# Editing an antibody Fv against Excinuclease ABC subunit C

Target, Excinuclease ABC subunit C from Candidatus Nealsonbacteria: MYYIYILRWKRNNQFYIGYTNDLTRRIKQHKRGGCSELIYYEAYQSEKIARQRERKLKYYGSAWRALKKRIIA

Starting Fv, numbered sequentially along each chain: VH: EVQLVESGGSVVQPGRALRLSCAASGITISDYDMYWVRQAPGKGLEWLGYIDDEGGDTYYADSVKGRFTISRDNSKNTLYLQMNSLRIEDTAVYYCAKGQDPAVSPFLNMDVWGQGTTVTVSS VL: QSVLTQPRSVSGSPGQSVTISCTGTSSDVGFGFGVSWYQQHPGKAPKFMIYDTSIRESGVPDRFSGSKSGNTASLIISGLQAEDEADYYCSSHLNNFVLVFGGGTQLTVL

Here is the predicted structure of the unmutated complex.
């Protein structure tokens, strides 16, 4: 499984978009410091599809704006 | 004690290729994003790109995209920079750097740097 | 040209304060990501000093501080010492995975 995840940086409410094939390990690393909060993730069986989604989100364009509108009240 | 040691810098002719290595000790690089940065003589720092801890994500500055490839071998605790089609303007000191612990910050910061290796491209 | 603009040089006397600026091309100098600062002595690798605008890296003296106002970030060095003579670079993301450095500022201690 291939994951795209979104962290909220607690200090300034900035969002970080990450990619991993081991979400449990990656979130455990971030949780150790308490500085970030996992707010969303997506899982894909296809690495190709996950990579396409990652790139669209990471450019902070229309895909990110649409997702942000859905998950941030 | 975390150390990063670059090697492989040399004098080469334009159009040639060169591979740099960055050997890490005191850390396990599979836990961290890794970076390459260069500095031309008398000039400022230029970020070249990054590779994530799993090696799946690589990103490159426009100046080297398509010519340079970042890779890592986590079993050897080593980062690589493959430089193809070298140009005179690629002459620089090349540094590798370690990303911050994800627990401290998720962002692109370079908290430990190597001493650098010098690449000179001249005819 | 970098999208982060720094003065080419600044100078100060021992014990004084100096400010090194880092100005972006938009209304937010860090493009929403904050600004980091690196110190580089001649012939040496850069040293990581400050991240997220104002957080000091472990081991950095508290006379180094950072702040931001609008499209300008500042590195402030109080109690200036001779060893602070170095080049200083700001950095920020251009987006989630691309980083840029400022052009660098040479600090001279007179």
């Amino acid at each position: 499984m291939y994951y795209i995840y979104i962290l909220r940086w607690k200090r300034n409410n900035q969002f970080y978009i990450g990619y991993t094939n081991d979400l449990t390990r990656r979130i455990k690393q971030h949780k150790r410091g308490g500085c970030s909060e996992l707010i969303y993730y997506e899982a894909y069986q296809s690495e190709k599809i996950a990579r396409q989604r990652e790139r669209k989100l990471k450019y902070y364009g229309s895909a990110w704006r649409a997702l942000k509108k859905r998950i941030i009240a | 004690e975390v150390q990063l040691v670059e090697s492989g810098g040399s004098v080469v002719q334009p159009g040639r290729a060169l591979r740099l290595s960055c050997a890490a000790s005191g850390i396990t690089i599979s836990d961290y994003d890794m970076y390459w940065v260069r500095q031309a003589p008398g000039k400022g720092l230029e970020w070249l790109g990054y590779i994530d801890d799993e090696g799946g994500d690589t990103y490159y500055a426009d100046s080297v995209k398509g010519r340079f490839t970042i890779s890592r071998d986590n079993s050897k605790n080593t980062l690589y920079l493959q430089m193809n089609s070298l140009r005179i303007e690629d002459t620089a000191v090349y540094y590798c750097a370690k990303g911050q612990d994800p627990a401290v910050s998720p962002f692109l910061n370079m908290d430990v740097w190597g001493q650098g290796t010098t690449v000179t491209v001249s005819s | 040209q970098s999208v982060l603009t720094q003065p080419r040089s600044v100078s100060g006397s021992p014990g004084q304060s100096v400010t090194i600026s880092c100005t972006g091309t938009s209304s937010d100098v860090g493009f929403g990501f904050g600004v980091s600062w690196y110190q580089q002595h001649p012939g040496k690798a850069p040293k990581f000093m400050i991240y997220d605008t104002s957080i000091r890296e472990s081991g950095v003296p508290d006379r180094f501080s950072g702040s931001k106002s609008g499209n300008t970030a500042s590195l402030i060095i109080s109690g200036l010492q001779a060893e602070d003579e170095a080049d200083y670079y700001c950095s920020s993301h251009l987006n989630n995975f691309v980083l840029v450095f400022g052009g660098g500022t040479q600090l001279t201690v007179l």

All structures and binding effects described here are predicted, and none has been measured.

## Trial 1: heavy aspartate 57 to methionine, heavy proline 106 to tryptophan

How do these two hydrophobic replacements affect binding?

Prediction: They are predicted to impair binding, so the starting design remains the incumbent, the best design so far. Heavy Asp57 in CDR-H2 forms a salt bridge with target Arg51, and heavy Pro106 in CDR-H3 rests against target Trp9 and Tyr16. The variant cannot be placed reliably on the target. Lost charge or added bulk could be responsible.

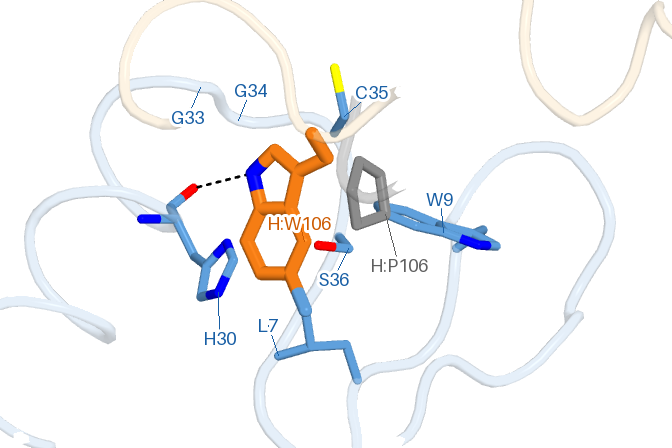
Heavy proline 106 to tryptophan near target Trp9 and His30, with the old side chain gray, the new one orange and target residues blue. Dashes in these pictures mark polar contacts in a single prediction; only those that persist from model to model count as bonds in the text.

## Trial 2: heavy proline 102 to leucine

What does leucine do at this CDR-H3 position?

Prediction: The predicted effect is negative, and proline stays. Heavy Pro102 lies against target Gln29 and makes a backbone hydrogen bond to target His30. With leucine, the binding mode becomes uncertain. Proline's ring may hold the loop in the shape these contacts need.

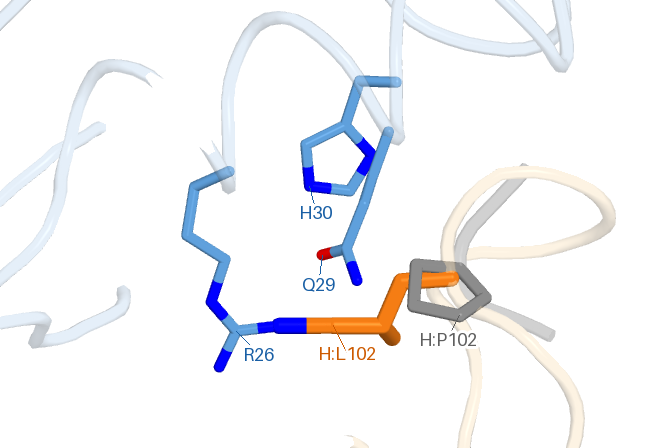
Heavy proline 102 to leucine, with target Arg26, Gln29 and His30.

## Trial 3: heavy aspartate 57 to glutamine

What follows from removing this negative charge?

Prediction: Predicted binding is essentially unchanged, and the incumbent stands. Glutamine gives up the salt bridge to target Arg51 but still touches that residue, adds contact with target Tyr19, and removes a like charge near target Glu54. These gains and losses may cancel.

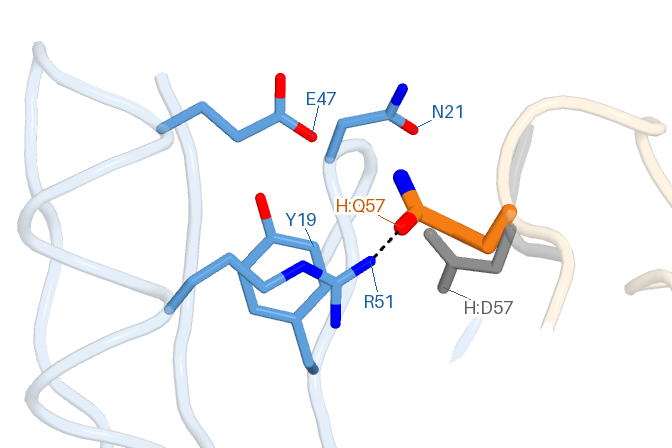
Heavy aspartate 57 to glutamine near target Tyr19 and Arg51, with the old binder overlaid on the new pose.

## Trial 4: heavy glycine 55 to serine

How does a small side chain here in CDR-H2 affect the design?

Prediction: The edit is predicted to improve binding and is carried forward. Glycine has no consistent contact, whereas heavy Ser55 meets target Tyr19 and makes a backbone hydrogen bond to target Arg51. Heavy Phe107 also gains contact with target Phe15. Serine probably fills a small gap while steadying the loop.

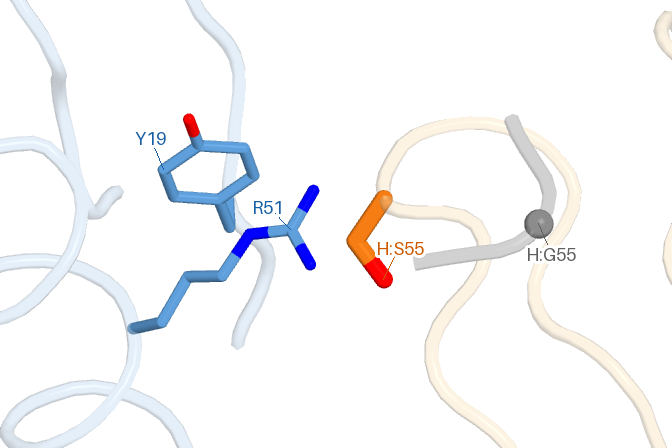
Heavy glycine 55 to serine near target Tyr19 and Arg51, with the old binder overlaid on the new pose.

## Trial 5: light asparagine 96 to glutamine

What difference does one extra methylene make in CDR-L3?

Prediction: The predicted effect is positive, giving a new incumbent. In the previous one, light Asn96 touches target Lys58 and shares a backbone-to-backbone hydrogen bond with it. Glutamine keeps both, nestles against target Tyr16, Ile17 and Tyr60, and hydrogen-bonds to Tyr60 and the Ile17 backbone. Light Asn95 also gains contact with target Tyr59. The longer arm appears to bring the amide within better reach of its partners.

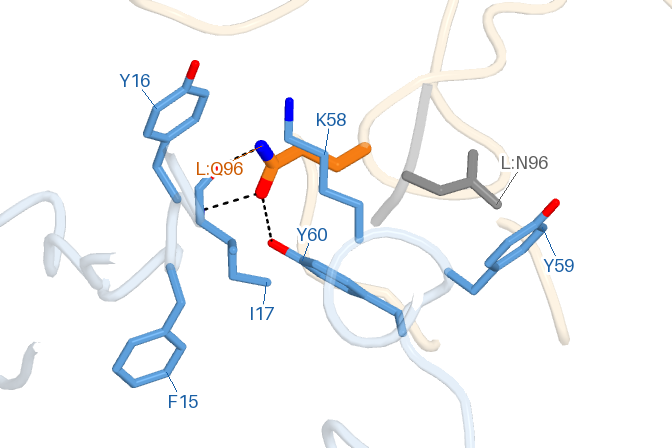
Light asparagine 96 to glutamine, with target Tyr16, Ile17, Lys58 and Tyr60.

## Trial 6: heavy isoleucine 29 to valine, heavy serine 55 to isoleucine

How do these two branched replacements fare?

Prediction: Together they are predicted to impair binding, and neither is kept. Heavy position 29 in CDR-H1 has no lasting target contact with either residue. Heavy Ile55 still meets target Tyr19 but loses the backbone hydrogen bond to target Arg51. Heavy Asp57 loses a salt bridge to target Arg55, and light Gly32 a backbone hydrogen bond to target Gln14, although light Phe97 gains contact with Arg55. Isoleucine may crowd the CDR-H2 turn, but an indirect effect of the valine cannot be excluded.

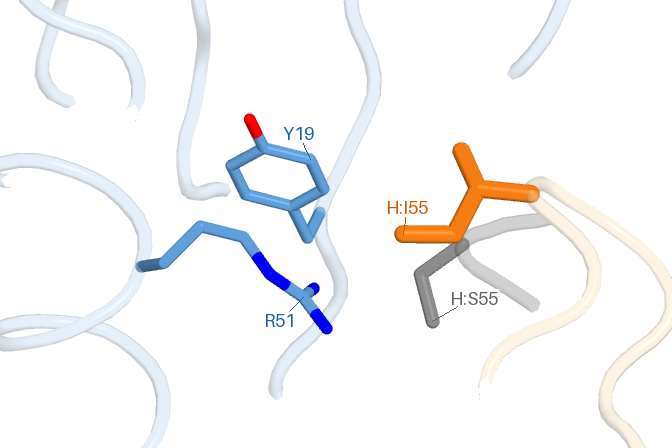
Heavy serine 55 to isoleucine, with target Tyr19 and Arg51.

## Trial 7: heavy serine 55 to glycine

What happens when the original residue returns?

Prediction: The predicted effect is negative, so serine remains. Glycine loses the contact with target Tyr19 and the hydrogen bond to target Arg51, which it now only grazes. Heavy Glu54 picks up Tyr19, and heavy Asp52 pairs with Arg51 while approaching the like charge of target Glu54. These shifts apparently fail to compensate, supporting the result of trial 4.

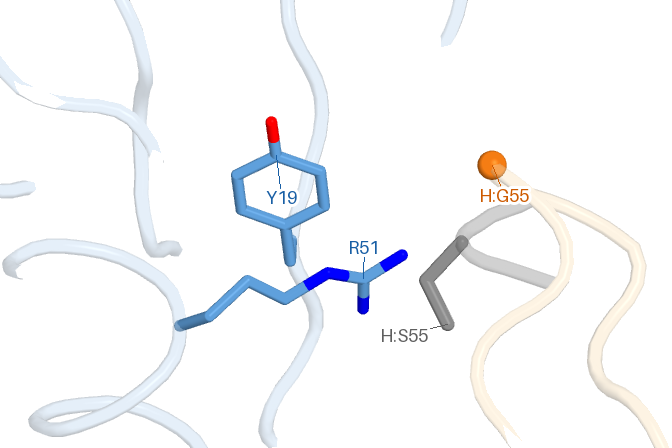
Heavy serine 55 to glycine, with target Tyr19 and Arg51.

## Trial 8: light glutamine 96 to leucine

How does a nonpolar residue of similar size compare?

Prediction: Leucine is predicted to impair binding severely and is dropped. No dependable bound arrangement emerges. Its side chain cannot reproduce glutamine's hydrogen bonds to target Tyr60 and the Ile17 backbone, suggesting that this site needs polar bonding despite its aromatic surroundings.

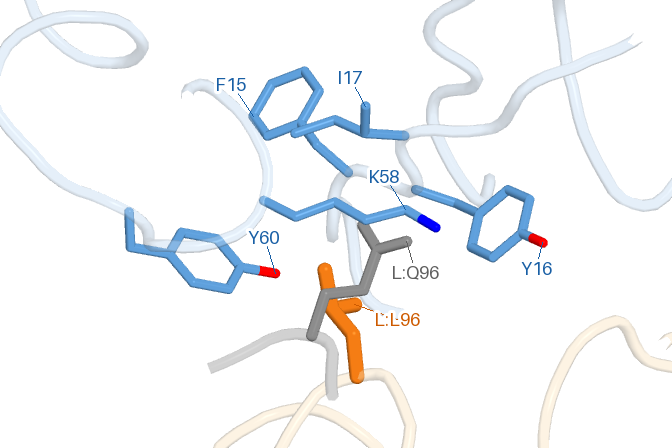
Light glutamine 96 to leucine, with target Tyr16, Ile17, Lys58 and Tyr60.

## Trial 9: heavy alanine 103 to serine, light phenylalanine 97 to valine

What comes of editing both CDR3 loops at once?

Prediction: The predicted effect is strongly positive, and both edits enter the incumbent. Heavy Ser103 touches target Arg32 as alanine does, and light Val97 keeps phenylalanine's contacts with target Lys58 and Tyr59. Elsewhere, heavy Tyr50 gains a hydrogen bond to Lys58, heavy Glu54 meets target Tyr19, and heavy Asp52 nears the like charge of target Glu54. The smaller valine may let neighbours settle around Lys58, and serine may suit the polar Arg32, but neither edit can be credited alone.

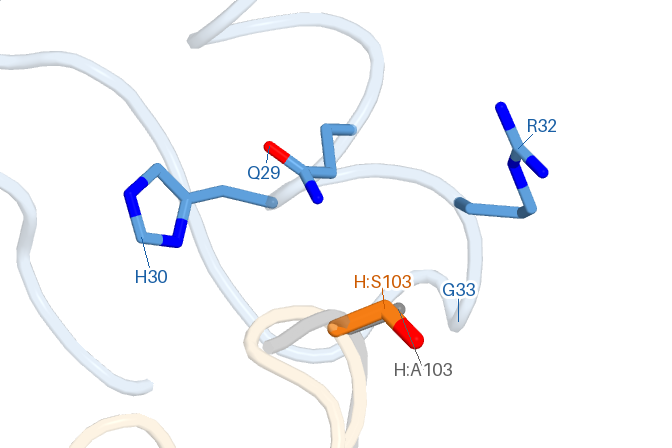
Heavy alanine 103 to serine, with target Gln29, His30, Arg32 and Gly33.

## Trial 10: heavy tyrosine 50 to glutamate, heavy phenylalanine 107 to leucine

What is the effect of replacing these two aromatic residues?

Prediction: The pair is predicted to impair binding greatly, and the incumbent holds. Heavy Glu50 loses tyrosine's hydrogen bond to target Lys58 and forms no salt bridge in its place. Heavy Leu107 leaves target Trp9, Phe15 and Tyr16, merely brushing target Gln14 and Tyr60. Heavy Thr58 gains a backbone hydrogen bond to target Arg55, but heavy Asp57 loses its bridge to that arginine, and light Gln96 its bond to Tyr60. Either ring could account for the loss.

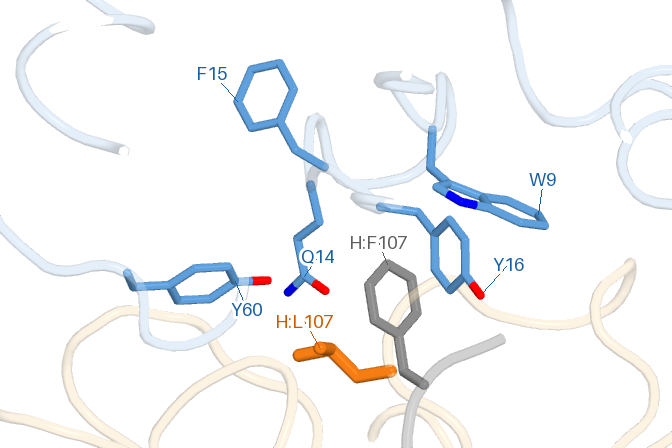
Heavy phenylalanine 107 to leucine, with target Trp9, Phe15 and Tyr16.

## Trial 11: light glutamine 96 to glutamate

How does an acid compare with an amide of the same shape?

Prediction: The predicted effect is strongly negative, and glutamine is retained. The model finds no trustworthy placement for this variant. Glutamate's carboxylate cannot donate a hydrogen bond, and enclosing its charge would be costly even near target Lys58. Together with the asparagine and leucine results, this suggests that both reach and a neutral amide matter.

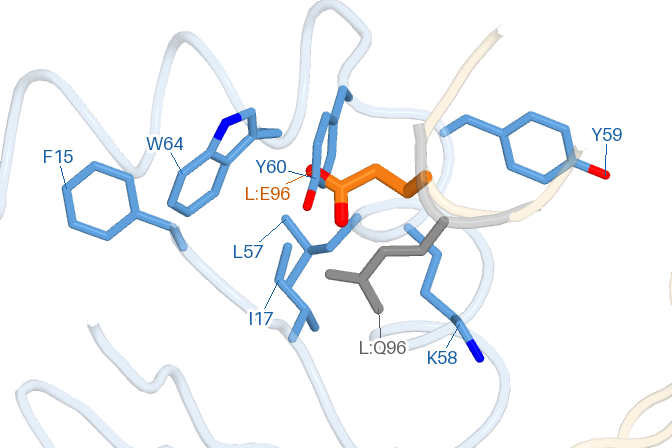
Light glutamine 96 to glutamate near target Ile17, Lys58 and Tyr60, with the variant overlaid on the earlier design's pose.

## Trial 12: heavy aspartate 52 to proline

What does a rigid, uncharged residue do here in CDR-H2?

Prediction: Proline is predicted to impair binding and is discarded. It removes a like charge near target Glu54, but also aspartate's salt bridge to target Lys58, which it scarcely reaches. Heavy Tyr50 loses its bond to Lys58, and heavy Glu54 loses contact with target Thr20 and a salt bridge to target Arg26. New contacts from heavy Thr58 and Tyr59 seem insufficient to offset what may be a reshaped loop.

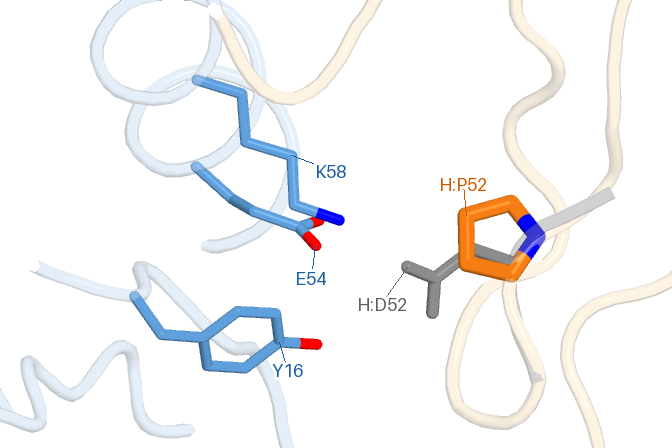
Heavy aspartate 52 to proline, with target Tyr16, Glu54 and Lys58.

## Trial 13: heavy serine 103 to methionine

How does a longer side chain fare at this CDR-H3 position?

Prediction: The predicted effect is negative, leaving serine in place. Methionine keeps the contact with target Arg32 and extends to target Gly33, while heavy Tyr59 gains contact with target Lys58. However, light Gly32 loses its backbone hydrogen bond to target Gln14. The added bulk may shift the whole Fv, so extra contact need not mean a better fit.

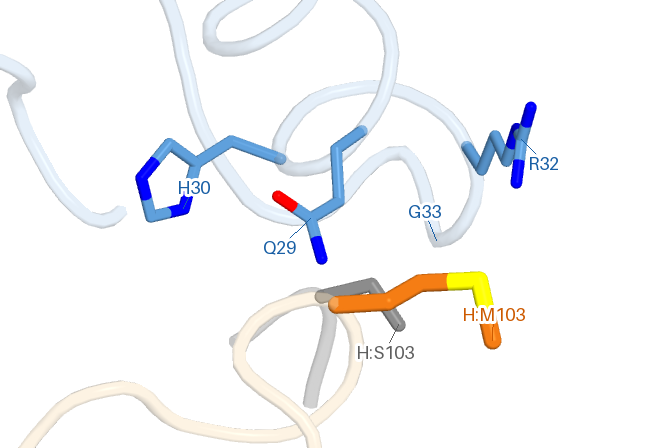
Heavy serine 103 to methionine, with target Arg32 and Gly33.

## Trial 14: light leucine 94 to isoleucine

Does moving the branch point of this CDR-L3 residue matter?

Prediction: The predicted effect is neutral, and the edit is not adopted. Both side chains make only glancing contact with target Tyr60, so the difference in shape probably goes unfelt.

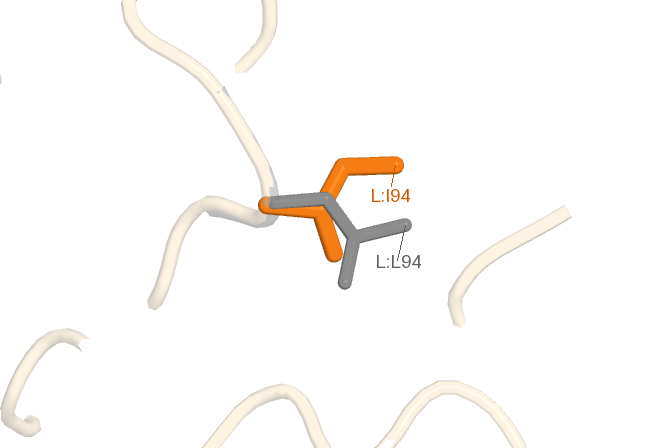
Light leucine 94 to isoleucine, with no target residue close enough to be drawn.

## Trial 15: light asparagine 95 to valine

What happens when this CDR-L3 amide becomes hydrophobic?

Prediction: Valine is predicted to impair binding, so asparagine stays. Light Asn95 lies against target Tyr59 and Tyr60, whereas valine reaches only Tyr59. Heavy Tyr50 also loses its bond to target Lys58, and heavy Glu54 its contact with target Tyr19. Branching beside the backbone may disturb the loop and, through it, the heavy chain's fit.

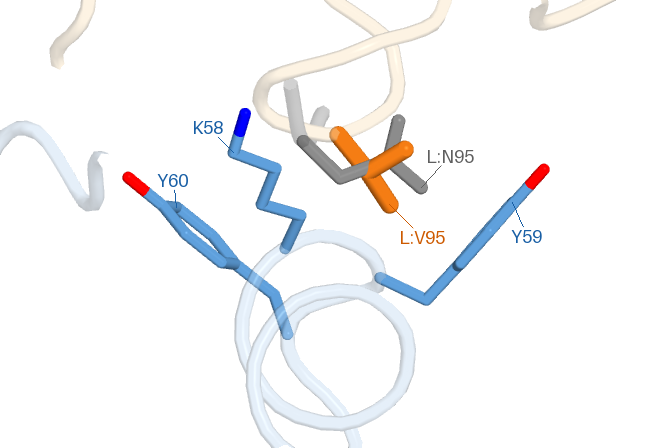
Light asparagine 95 to valine, with target Lys58, Tyr59 and Tyr60.

## Trial 16: light isoleucine 55 to leucine

How does this exchange of isomers in CDR-L2 turn out?

Prediction: Binding is predicted to stay about the same, and the incumbent is kept. Either residue leans on target Arg11, whose flexible side chain can probably accommodate both shapes.

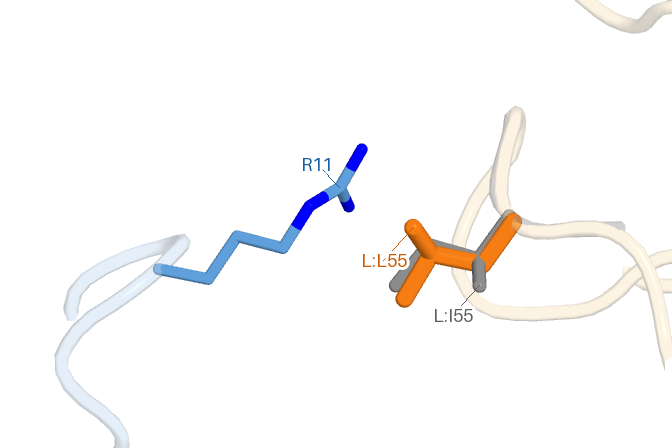
Light isoleucine 55 to leucine, with target Arg11.

## Trial 17: heavy phenylalanine 107 to methionine, light phenylalanine 33 to tryptophan

What results from exchanging one ring for a flexible chain and enlarging another?

Prediction: The combined predicted effect is negative, and both edits are dropped. Heavy Met107 loses the contacts with target Trp9, Phe15 and Tyr16 and holds no others. In CDR-L1, light Trp33 keeps target Gln14 but loses target Tyr60, and neighbouring light Gly32 loses its backbone bond to Gln14. As in trial 10, this hints that heavy position 107 needs its ring, though neither trial isolates that edit.

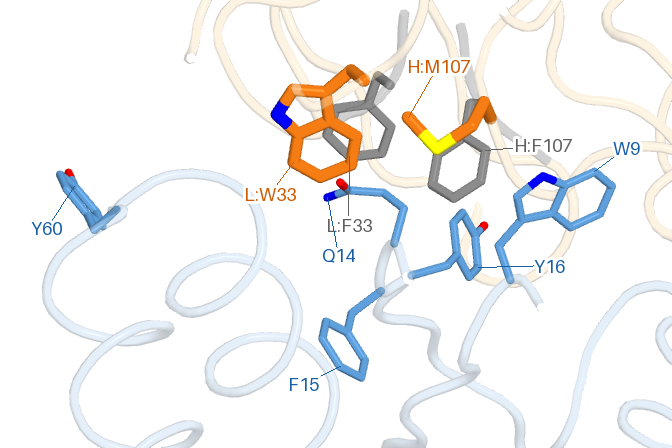
Light phenylalanine 33 to tryptophan and heavy phenylalanine 107 to methionine, with target Trp9, Gln14, Phe15, Tyr16 and Tyr60.

## The final design

The best design is the incumbent from trial 9, carrying heavy glycine 55 to serine, heavy alanine 103 to serine, light asparagine 96 to glutamine and light phenylalanine 97 to valine. Its interface is modelled with confidence, and it is predicted to bind far better than the starting Fv.

Final sequence: VH: EVQLVESGGSVVQPGRALRLSCAASGITISDYDMYWVRQAPGKGLEWLGYIDDESGDTYYADSVKGRFTISRDNSKNTLYLQMNSLRIEDTAVYYCAKGQDPSVSPFLNMDVWGQGTTVTVSS VL: QSVLTQPRSVSGSPGQSVTISCTGTSSDVGFGFGVSWYQQHPGKAPKFMIYDTSIRESGVPDRFSGSKSGNTASLIISGLQAEDEADYYCSSHLNQVVLVFGGGTQLTVL

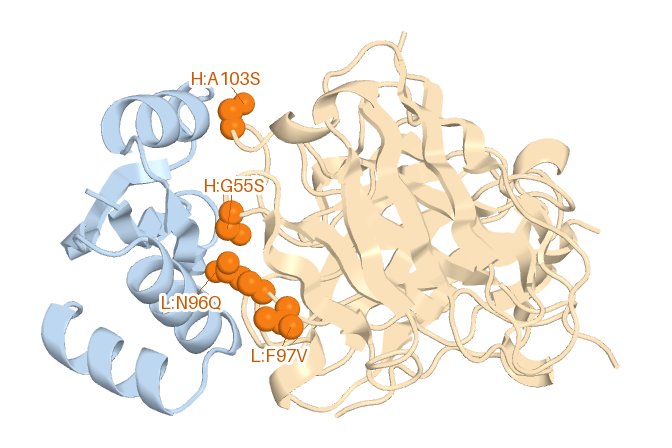
The whole final complex, with the target pale blue, the binder pale orange and side chains that differ from the start as orange spheres.

## What this target wants from a binder

The predictions most clearly favor glutamine at light 96, a neutral amide long enough to bond with target Tyr60 and the Ile17 backbone. They favor asparagine beside it at light 95 and, as a pair, valine at light 97 with serine at heavy 103.

Facing the target's basic helices, the favored CDR-H2 is acidic and polar. Heavy Tyr50 and Asp52 hold target Lys58, heavy Asp53 and Glu54 pair with target Arg26, and the small heavy Ser55 fits by target Tyr19 and Arg51. In CDR-H3, the predictions favor proline at heavy 102 and, less certainly, heavy Pro106 and Phe107 against the aromatic patch around target Trp9 and Tyr16. Heavy 57 tolerates glutamine, and light 55 and 94 accept either leucine or isoleucine.

The predictions argue against leucine or glutamate at light 96, valine at light 95, proline at heavy 52, glycine at heavy 55, leucine at heavy 102 and methionine at heavy 103. Paired edits also counsel caution about adding bulk at heavy 55, heavy 106 or light 33, and about removing the rings at heavy 50 and 107.